The target is a bacterial MoaD/ThiS family protein: MKQVRIPPTLREQTGGERELPAEGDTVRDLLEDLMGRFPALRAQIVEDGDLAPFVNVYVEGEDVRTLDGLETEVRPDATVILLPAMAGG

The starting binder is a nanobody, numbered sequentially along its chain: QVQLVESGGGLVQPGGSLRLSCAASGFILSPDLHINIGWFRQAPGQGLEAVAAINLITGSTYYADSVKGRFTISRDNSKNTLYLQMNSLRAEDTAVYYCAALVVPLDDPDRYTLYWGQGTLVTVSS

Predicted starting complex, target first:
């Protein structure tokens, strides 16, 4: 239903697509849906039940860390953007 | 052209403090960009570990769990300088510390750029 933009540094873990559909009402729900389908993704974006230090997620042009974090609600037509990780080199 | 120059590394006793600096120049700040600047470290025989970062657009900060409560990242906007204040240092904090910056165009994140400094050695030893 909602779309999640996948950065180049995570595409091998998610099958190569730039965007993937995901179901859920919050950022957490959407990421858990993706990680259920792509288990290798979890080690790259989650640490101790939260976003890893350099992982950023944007919803409607805003970094979720300035909103409700993983509990940020996502509107039906919104695209969630995962940003590239700093250690991708 | 973005440039990152670290300084402030050295030898310090356990329990001591040290302040690292990263002179960061050449950034163009815009709401269309995500810019993280921060610190990675690499201990002998280990991979790179993300230590702390700040989002230059929003001011949000991030810390690895291993340094929370002991390290503080900050920025002096007037001097384009990033600081890492390291308190209560431990032997396991010994590493080469790198300043790094990630610049991501939000309308085209595939065109991101990653910049690295040369590193500064921090040794925590009695």
């Amino acid at each position: 239903m909602k779309q999640v933009r996948i950065p180049p540094t995570l595409r091998e873990q998610t099958g190569g697509e730039r965007e993937l559909p995901a179901e859920g009402d919050t950022v957490r729900d959407l990421l858990e849906d993706l990680m259920g389908r792509f288990p290798a993704l979890r080690a790259q974006i989650v640490e101790d039940g939260d976003l890893a230090p350099f992982v950023n997620v944007y919803v409607e042009g805003e970094d979720v860390r300035t909103l409700d974090g993983l509990e940020t609600e996502v509107r039906p037509d919104a695209t969630v953007i995962l940003l590239p990780a700093m250690a991708g080199g | 052209q973005v440039q990152l120059v670290e300084s402030g590394g050295g030898l310090v006793q356990p329990g001591g403090s040290l302040r690292l600096s990263c002179a960061a120049s050449g950034f163009i700040l815009s709401p269309d960009l995500h810019i993280n600047i921060g610190w990675f470290r690499q201990a002998p025989g280990q991979g790179l570990e993300a230590v702390a970062a700040i989002n230059l657009i929003t001011g949000s900060t991030y810390y690895a769990d291993s340094v929370k409560g002991r390290f503080t990242i900050s920025r002096d906007n007037s001097k384009n300088t990033l600081y890492l204040q390291m308190n209560s240092l431990r032997a396991e904090d010994t590493a080469v510390y790198y300043c790094a910056a990630l610049v991501v165009p939000l309308d085209d994140p595939d065109r991101y750029t990653l910049y690295w400094g040369q590193g500064t050695l921090v040794t925590v030893s009695s």

All structures here are model-generated, and all effects on binding are predicted from them rather than measured.

## Step 1: H34S and L114S

If we introduce H34S and L114S, we see tighter predicted binding, and this variant becomes the current lead. In CDR1, Ser34 keeps the histidine's hydrogen bond to target Tyr58 but lets go of Asn56 and Leu83. In CDR3, Leu114 has no lasting contact and Ser114 only grazes target Met86, yet binder Ala100 and Trp116 now settle against that methionine. Smaller side chains may allow a closer fit, though neither replacement can be credited alone.

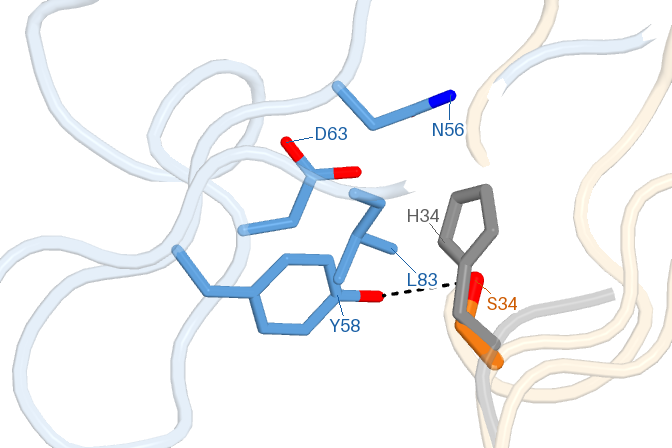
H34S beside target Asn56, Tyr58 and Leu83, with the old side chain gray, the new one orange and target residues blue. Each close-up shows one of several predicted models, with close polar atoms joined by dashes; the discussion ignores those that don't recur across predictions.

## Step 2: S60I and P109L

If S60I and P109L are tested, they should come out ahead of the current lead. In CDR2, Ser60 only brushes target Thr66, whereas Ile60 rests against Asp63, Arg65 and Thr66. In CDR3, Leu109 turns proline's glancing contacts into packing with target Arg5, Pro7 and Ile81. The added burial probably outweighs the loss of binder Ser34's hydrogen bond. Both replacements are carried forward.

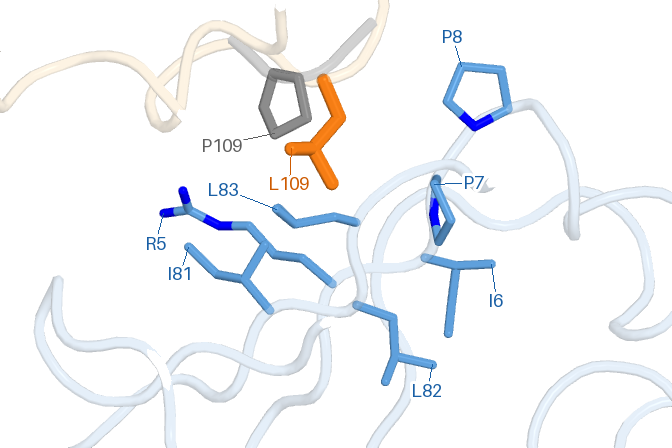
P109L among target Arg5, Pro7 and Ile81.

## Step 3: L102I and S114I

All told, the L102I and S114I variant is predicted to bind far more weakly, so the lead stands. In CDR3, Leu102 lies against target Ala85 and Met86, while Ile102 keeps only Met86, and position 114 still finds no steady partner. Binder Asn36 loses its hydrogen bond to target Asn56, and binder Val104 and Tyr112 leave target Pro84. Isoleucine branches closer to the backbone than leucine, which may shift the loop.

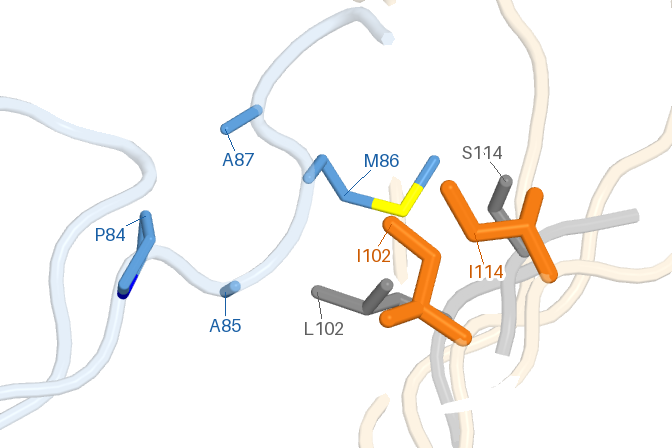
L102I and S114I near target Ala85 and Met86.

## Step 4: N36T and L102Y

When N36T and L102Y are modeled, the complex is destabilized, and neither is kept. In CDR1, Thr36 trades the hydrogen bond to target Asn56 for one to the Ala85 backbone. The larger Tyr102 adds target Leu83 and Ala87 to leucine's contacts, but binder Ala53 leaves target Phe54, and packing around Pro84 is lost. The local gains seem not to repay these losses.

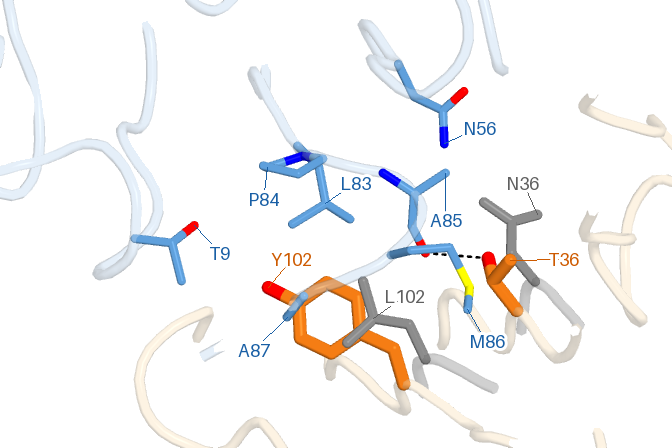
N36T and L102Y with target Asn56, Ala85 and Met86.

## Step 5: V104I and Y112E

V104I and Y112E probably leave the binder holding less tightly, by prediction, so the lead is unchanged. Ile104 keeps target Pro84 and adds Leu83. However, the Tyr112 ring lies across target Pro8, Thr9 and Pro84, while Glu112 only skims the first two. Aromatic rings stack well on prolines, and a charged carboxylate is likely a poor substitute.

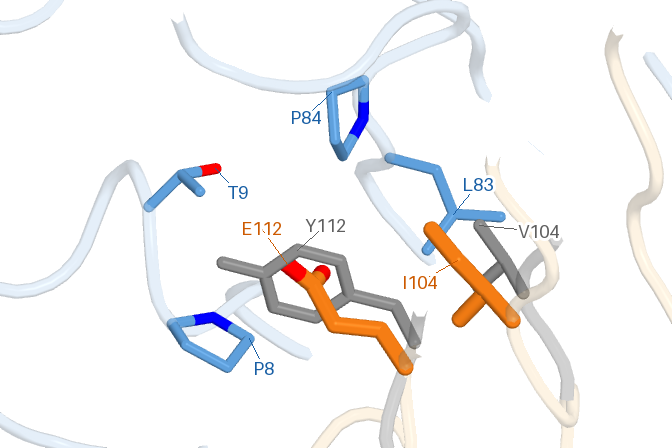
V104I and Y112E beside target Pro8, Thr9, Leu83 and Pro84.

## Step 6: N55S and L109A

Swapping in N55S and L109A is expected to give about as good a binder, and the current lead stays. Ser55 loses a faint contact with target Tyr58. Ala109 gives up leucine's packing with target Arg5, Pro7 and Ile81, while binder Thr58 and Tyr62 pick up target Thr66 and Pro53, respectively. Either those gains compensate, or Leu109 matters less than its contacts suggest.

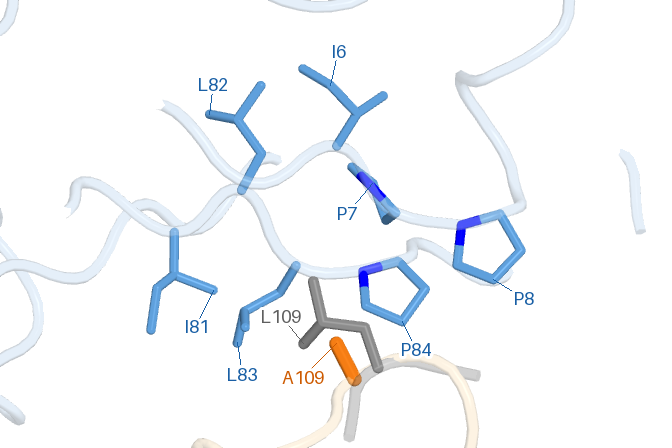
L109A near target Pro7, Pro8, Ile81 and Pro84.

## Step 7: L102M and D110Y

If we introduce L102M and D110Y, predicted binding becomes much looser, and we keep neither. Binder Asp110 forms salt bridges with target Arg11 and Arg18. Tyr110 touches both and hydrogen-bonds to Arg11 and the Ile6 backbone, but cannot balance their positive charge. Met102 meanwhile exchanges target Ala85 for Pro84 and Ala87. Lost charge pairing is a plausible cause, although the methionine may contribute.

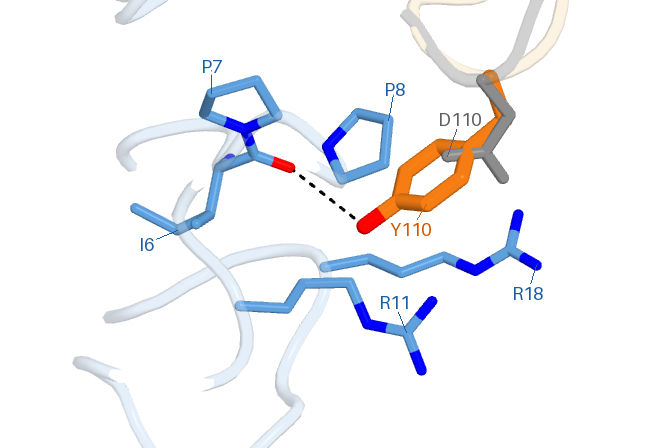
D110Y facing target Ile6, Arg11 and Arg18.

## Step 8: Y62E and L109Y

If tested, Y62E with L109Y should fall far behind the current lead, which is retained. In CDR2, Tyr62 contacts target Phe54 and Arg65 and hydrogen-bonds to Asn56. Glu62 keeps Phe54 and forms a salt bridge with Arg65, but loses Asn56. Tyr109 leaves target Ile81 and bonds to the Arg18 backbone. Charged groups are costly to remove from water, so the new salt bridge may not repay the missing ring.

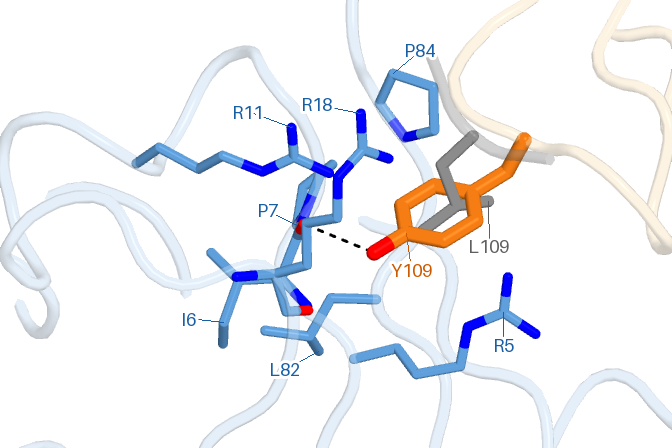
L109Y beside target Arg5, Pro7 and Arg18.

## Step 9: A53G and Y62Q

Overall, the A53G and Y62Q variant binds more weakly in the model and is set aside. Gly53 lacks the methyl group that meets target Phe54. Gln62 preserves the hydrogen bond to target Asn56 and adds others to Arg65 and the Phe54 backbone, while packing at Pro84 is lost. Extra polar links apparently do not replace the nonpolar contact.

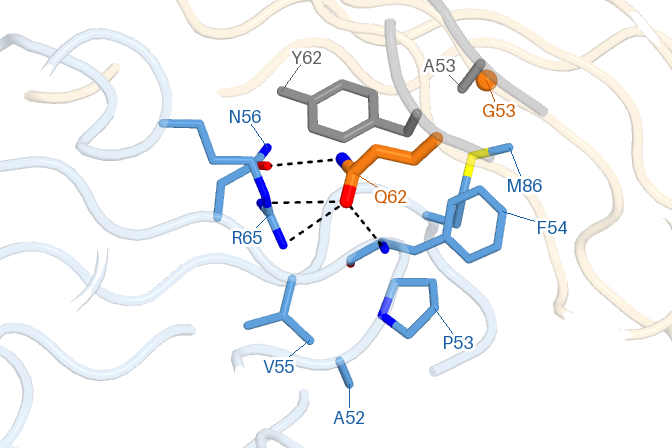
A53G and Y62Q around target Phe54, Asn56 and Arg65.

## Step 10: L109N and D110N

When L109N and D110N are modeled, the complex is greatly destabilized, so the lead remains. The variant cannot be placed reliably, leaving its contacts unknown. Chemically, it removes both the hydrophobic side chain beside target Pro7 and Ile81 and the negative charge facing Arg11 and Arg18, which could explain the drop.

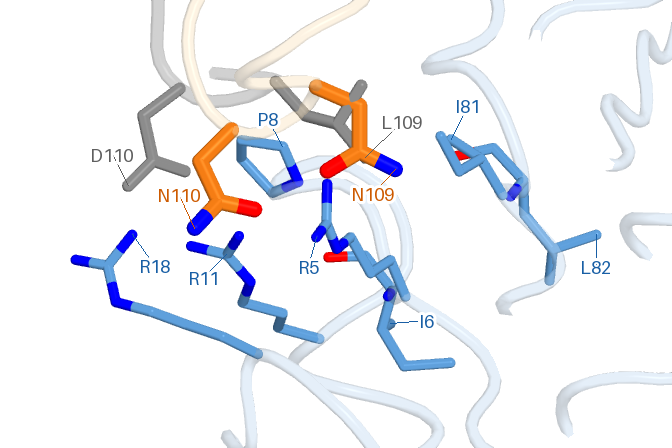
L109N and D110N, overlaid on the earlier design's pose, near target Arg11, Arg18 and Ile81.

## Step 11: Y112E and S114Y

Y112E and S114Y are expected to leave the binder attached far less tightly, and both are dropped. Glu112 retains target Pro8 but not Thr9 or Pro84. Unlike serine, Tyr114 reaches target Thr9 and Ala87, though only faintly. A ring at binder position 114 seems unable to stand in for the one removed at 112.

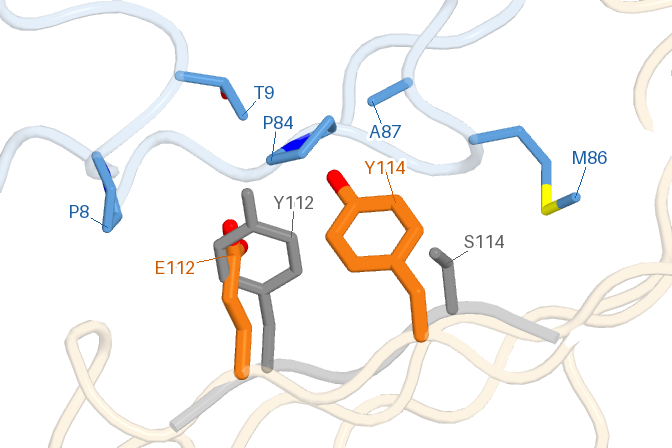
Y112E and S114Y with target Pro8, Thr9, Pro84 and Ala87.

## Step 12: I60V and Y112W

Swapping in I60V and Y112W gives a weaker predicted binder, so the lead holds. The shorter Val60 keeps target Arg65 but loses Asp63 and Thr66. Trp112, though still aromatic, keeps target Pro8 without Thr9 or Pro84. Both replacements are conservative, which suggests that length and shape matter as well as chemical class.

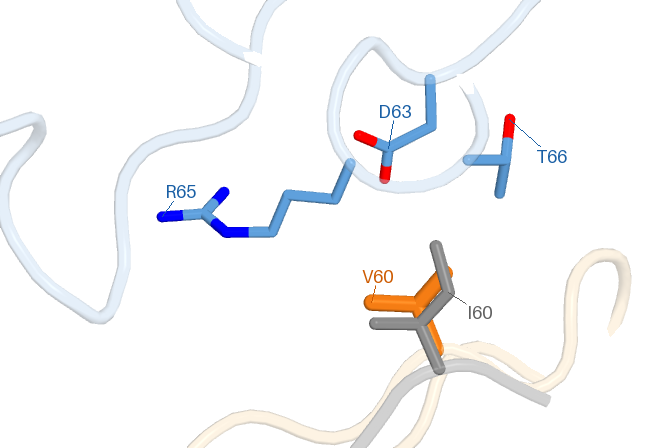
I60V against target Asp63, Arg65 and Thr66.

## Step 13: N36F and L102F

With N36F and L102F introduced, we see much looser computed binding, and neither goes forward. Phe36 touches target Asn56, Leu83 and Ala85 but cannot make asparagine's hydrogen bond. Phe102 keeps target Met86 and moves from Ala85 to Ala87. Binder Val104 and Tyr112 leave target Pro84, perhaps because the new rings crowd this stretch.

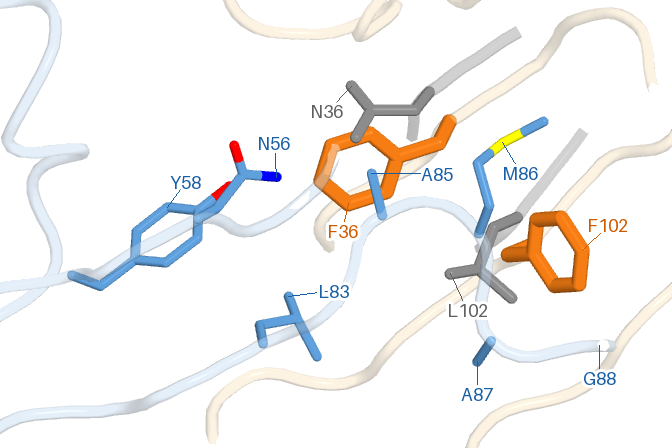
N36F and L102F near target Asn56, Ala85, Met86 and Ala87.

## Step 14: S34R and Y112N

If S34R and Y112N are tested, they should trail the current lead by a wide margin, so it stays. Arg34 reaches farther than serine, lying along target Tyr58 and bonding to the Gly61 backbone. Asn112 keeps only a trace of contact with target Pro8. Losing the ring over the target's prolines is a likely cost, though arginine's bulk may also hurt.

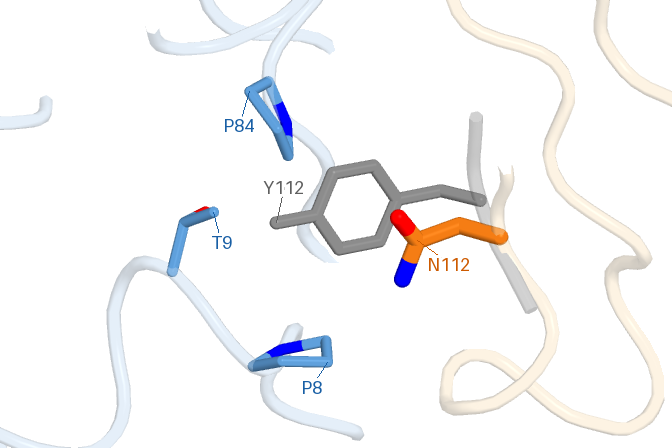
Y112N beside target Pro8, Thr9 and Pro84.

## Step 15: A101V and L106V

Taken together, A101V and L106V are predicted to weaken binding greatly and are not adopted. In the lead's CDR3, Ala101 scarcely meets target Met86, while Leu106 sits against target Tyr58 and Leu83, a good nonpolar match. No trustworthy arrangement emerges for the variant, so contacts cannot explain the result.

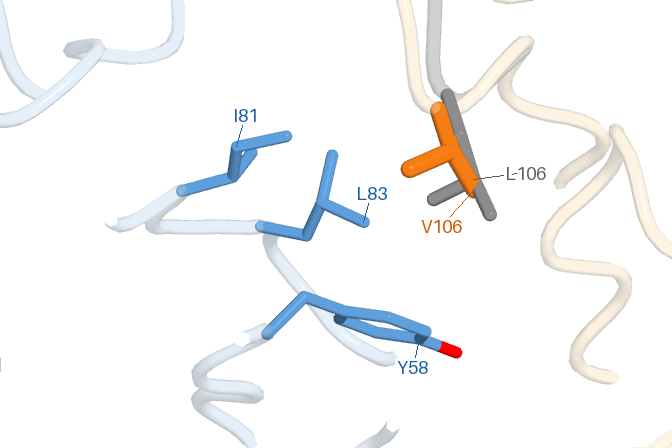
L106V near target Tyr58, Ile81 and Leu83.

## Step 16: I60L and L106R

Modeling I60L and L106R strongly destabilizes the complex, and the lead is kept. Leu60 meets the same target residues as isoleucine. Arg106 retains target Tyr58 and Leu83 and adds hydrogen bonds to Arg5 and Gly61, but binder Asn36 loses its bond to target Asn56. Placing a charge on a largely nonpolar patch may cost more than the new bonds return.

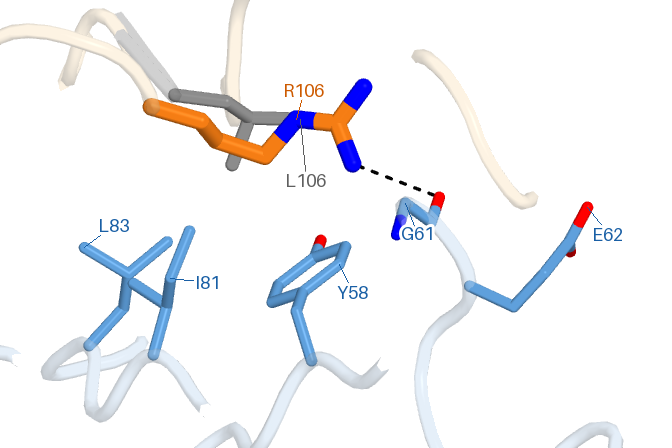
L106R among target Tyr58, Gly61 and Leu83.

## Step 17: S34Y and L109F

The prediction is that S34Y and L109F leave the binder gripping far less tightly, so both are discarded. Tyr34 presses against target Tyr58 and Leu83, which serine only grazes, and bonds to Asn56 as binder Asn36 loses that link. Phe109 keeps target Ile81 but trades Arg5 and Pro7 for Leu83. The larger rings may be displacing useful interactions.

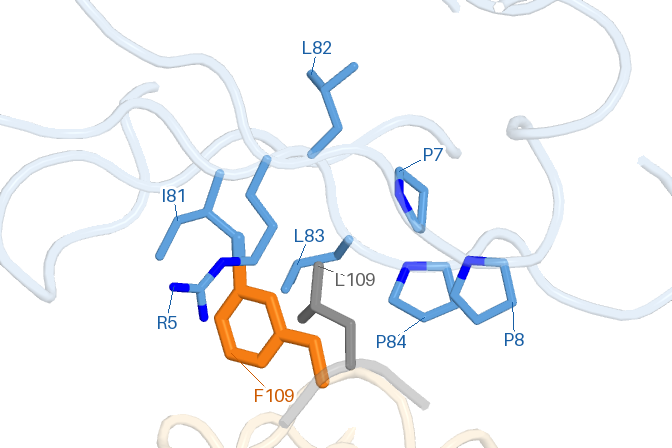
L109F with target Arg5, Pro7, Ile81 and Leu83.

## Step 18: L102Y and D110N

Swapping in L102Y and D110N is expected to make a much weaker binder, leaving the lead in place. Asn110 resembles aspartate in shape, but offers only a hydrogen bond to target Arg11 in place of the salt bridges. Tyr102 leaves target Ala85 and takes up Pro84, which binder Val104 and Tyr112 lose. Both lost charge and added bulk may count.

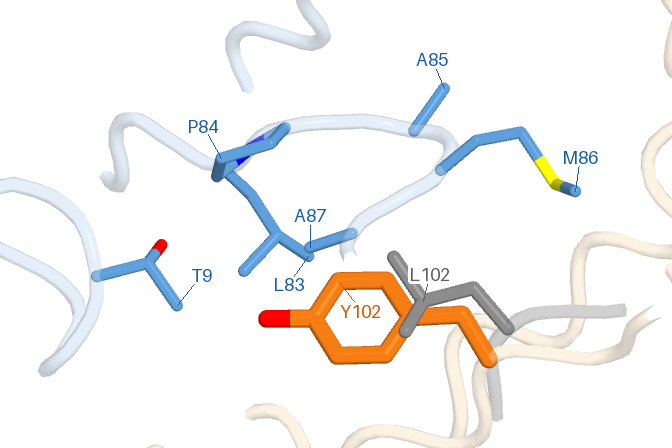
L102Y beside target Pro84, Ala85, Met86 and Ala87.

## Step 19: Y62H and L109K

If we introduce Y62H and L109K, predicted binding is far looser, and neither is retained. The model settles on no dependable placement, so any explanation is tentative. His62 may be too short to reproduce tyrosine's bond to target Asn56, and Lys109 would bring a positive charge close to target Arg5.

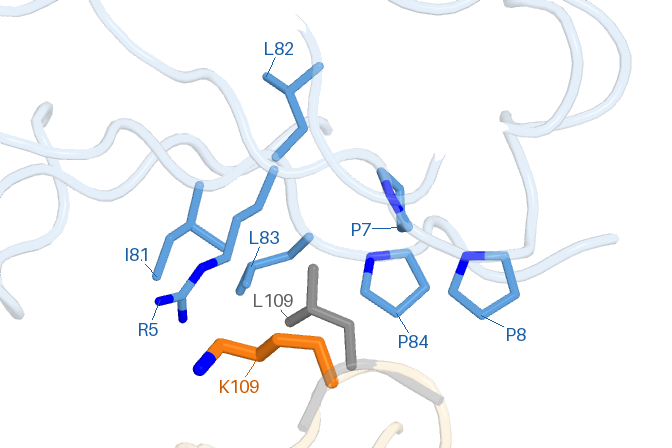
L109K, overlaid on the earlier design's pose, near target Arg5, Pro7 and Ile81.

## What the predictions favor

The best design overall comes from step 2 and carries H34S, S60I, P109L and L114S. It is predicted to bind far better than the start, with moderate confidence in its modeled interface.

Its sequence is: QVQLVESGGGLVQPGGSLRLSCAASGFILSPDLSINIGWFRQAPGQGLEAVAAINLITGITYYADSVKGRFTISRDNSKNTLYLQMNSLRAEDTAVYYCAALVVPLDDLDRYTSYWGQGTLVTVSS

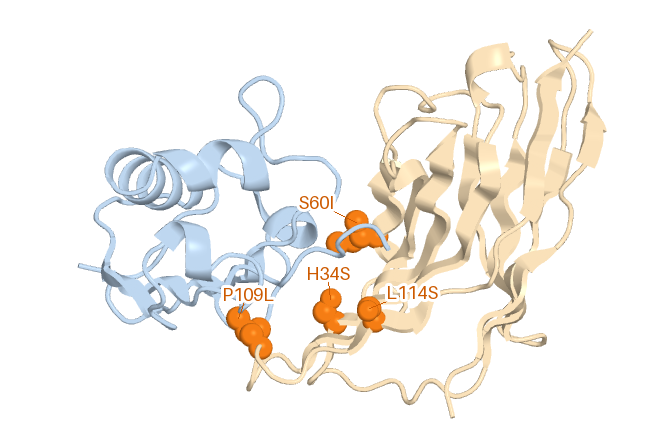
The whole final complex, with the target pale blue, the binder pale orange and side chains that differ from the start as orange spheres.

Because the replacements come in pairs, preferences at single positions are inferences. In the binder's CDR3, the predictions favor a negative charge at 110 for target Arg11 and Arg18, and tyrosine at 112 across target Pro8, Thr9 and Pro84. They also favor aliphatic Leu102, Val104 and Leu106 along the target's Leu83 to Met86 stretch and Tyr58. Leucine suits binder position 109, although a variant with alanine there holds level.

In CDR2, the favored residues are Ala53 against target Phe54, Ile60 across target Asp63, Arg65 and Thr66, and Tyr62 for both packing and a hydrogen bond to target Asn56. Binder Asn36 shares that partner, and small serines suit positions 34 and 114. The binder's framework residues Phe40 and Trp116, never varied here, help cover target Met86.

The predictions argue against neutralizing binder Asp110, replacing Tyr62 or Tyr112, reshaping Leu102, adding bulk at 34 or 36, and putting positive charge at 106 or 109. Many variants with weaker predicted binding gain hydrogen bonds while losing existing contacts with target Asn56 and Pro84, so a new contact seems worth having only when the surrounding fit survives.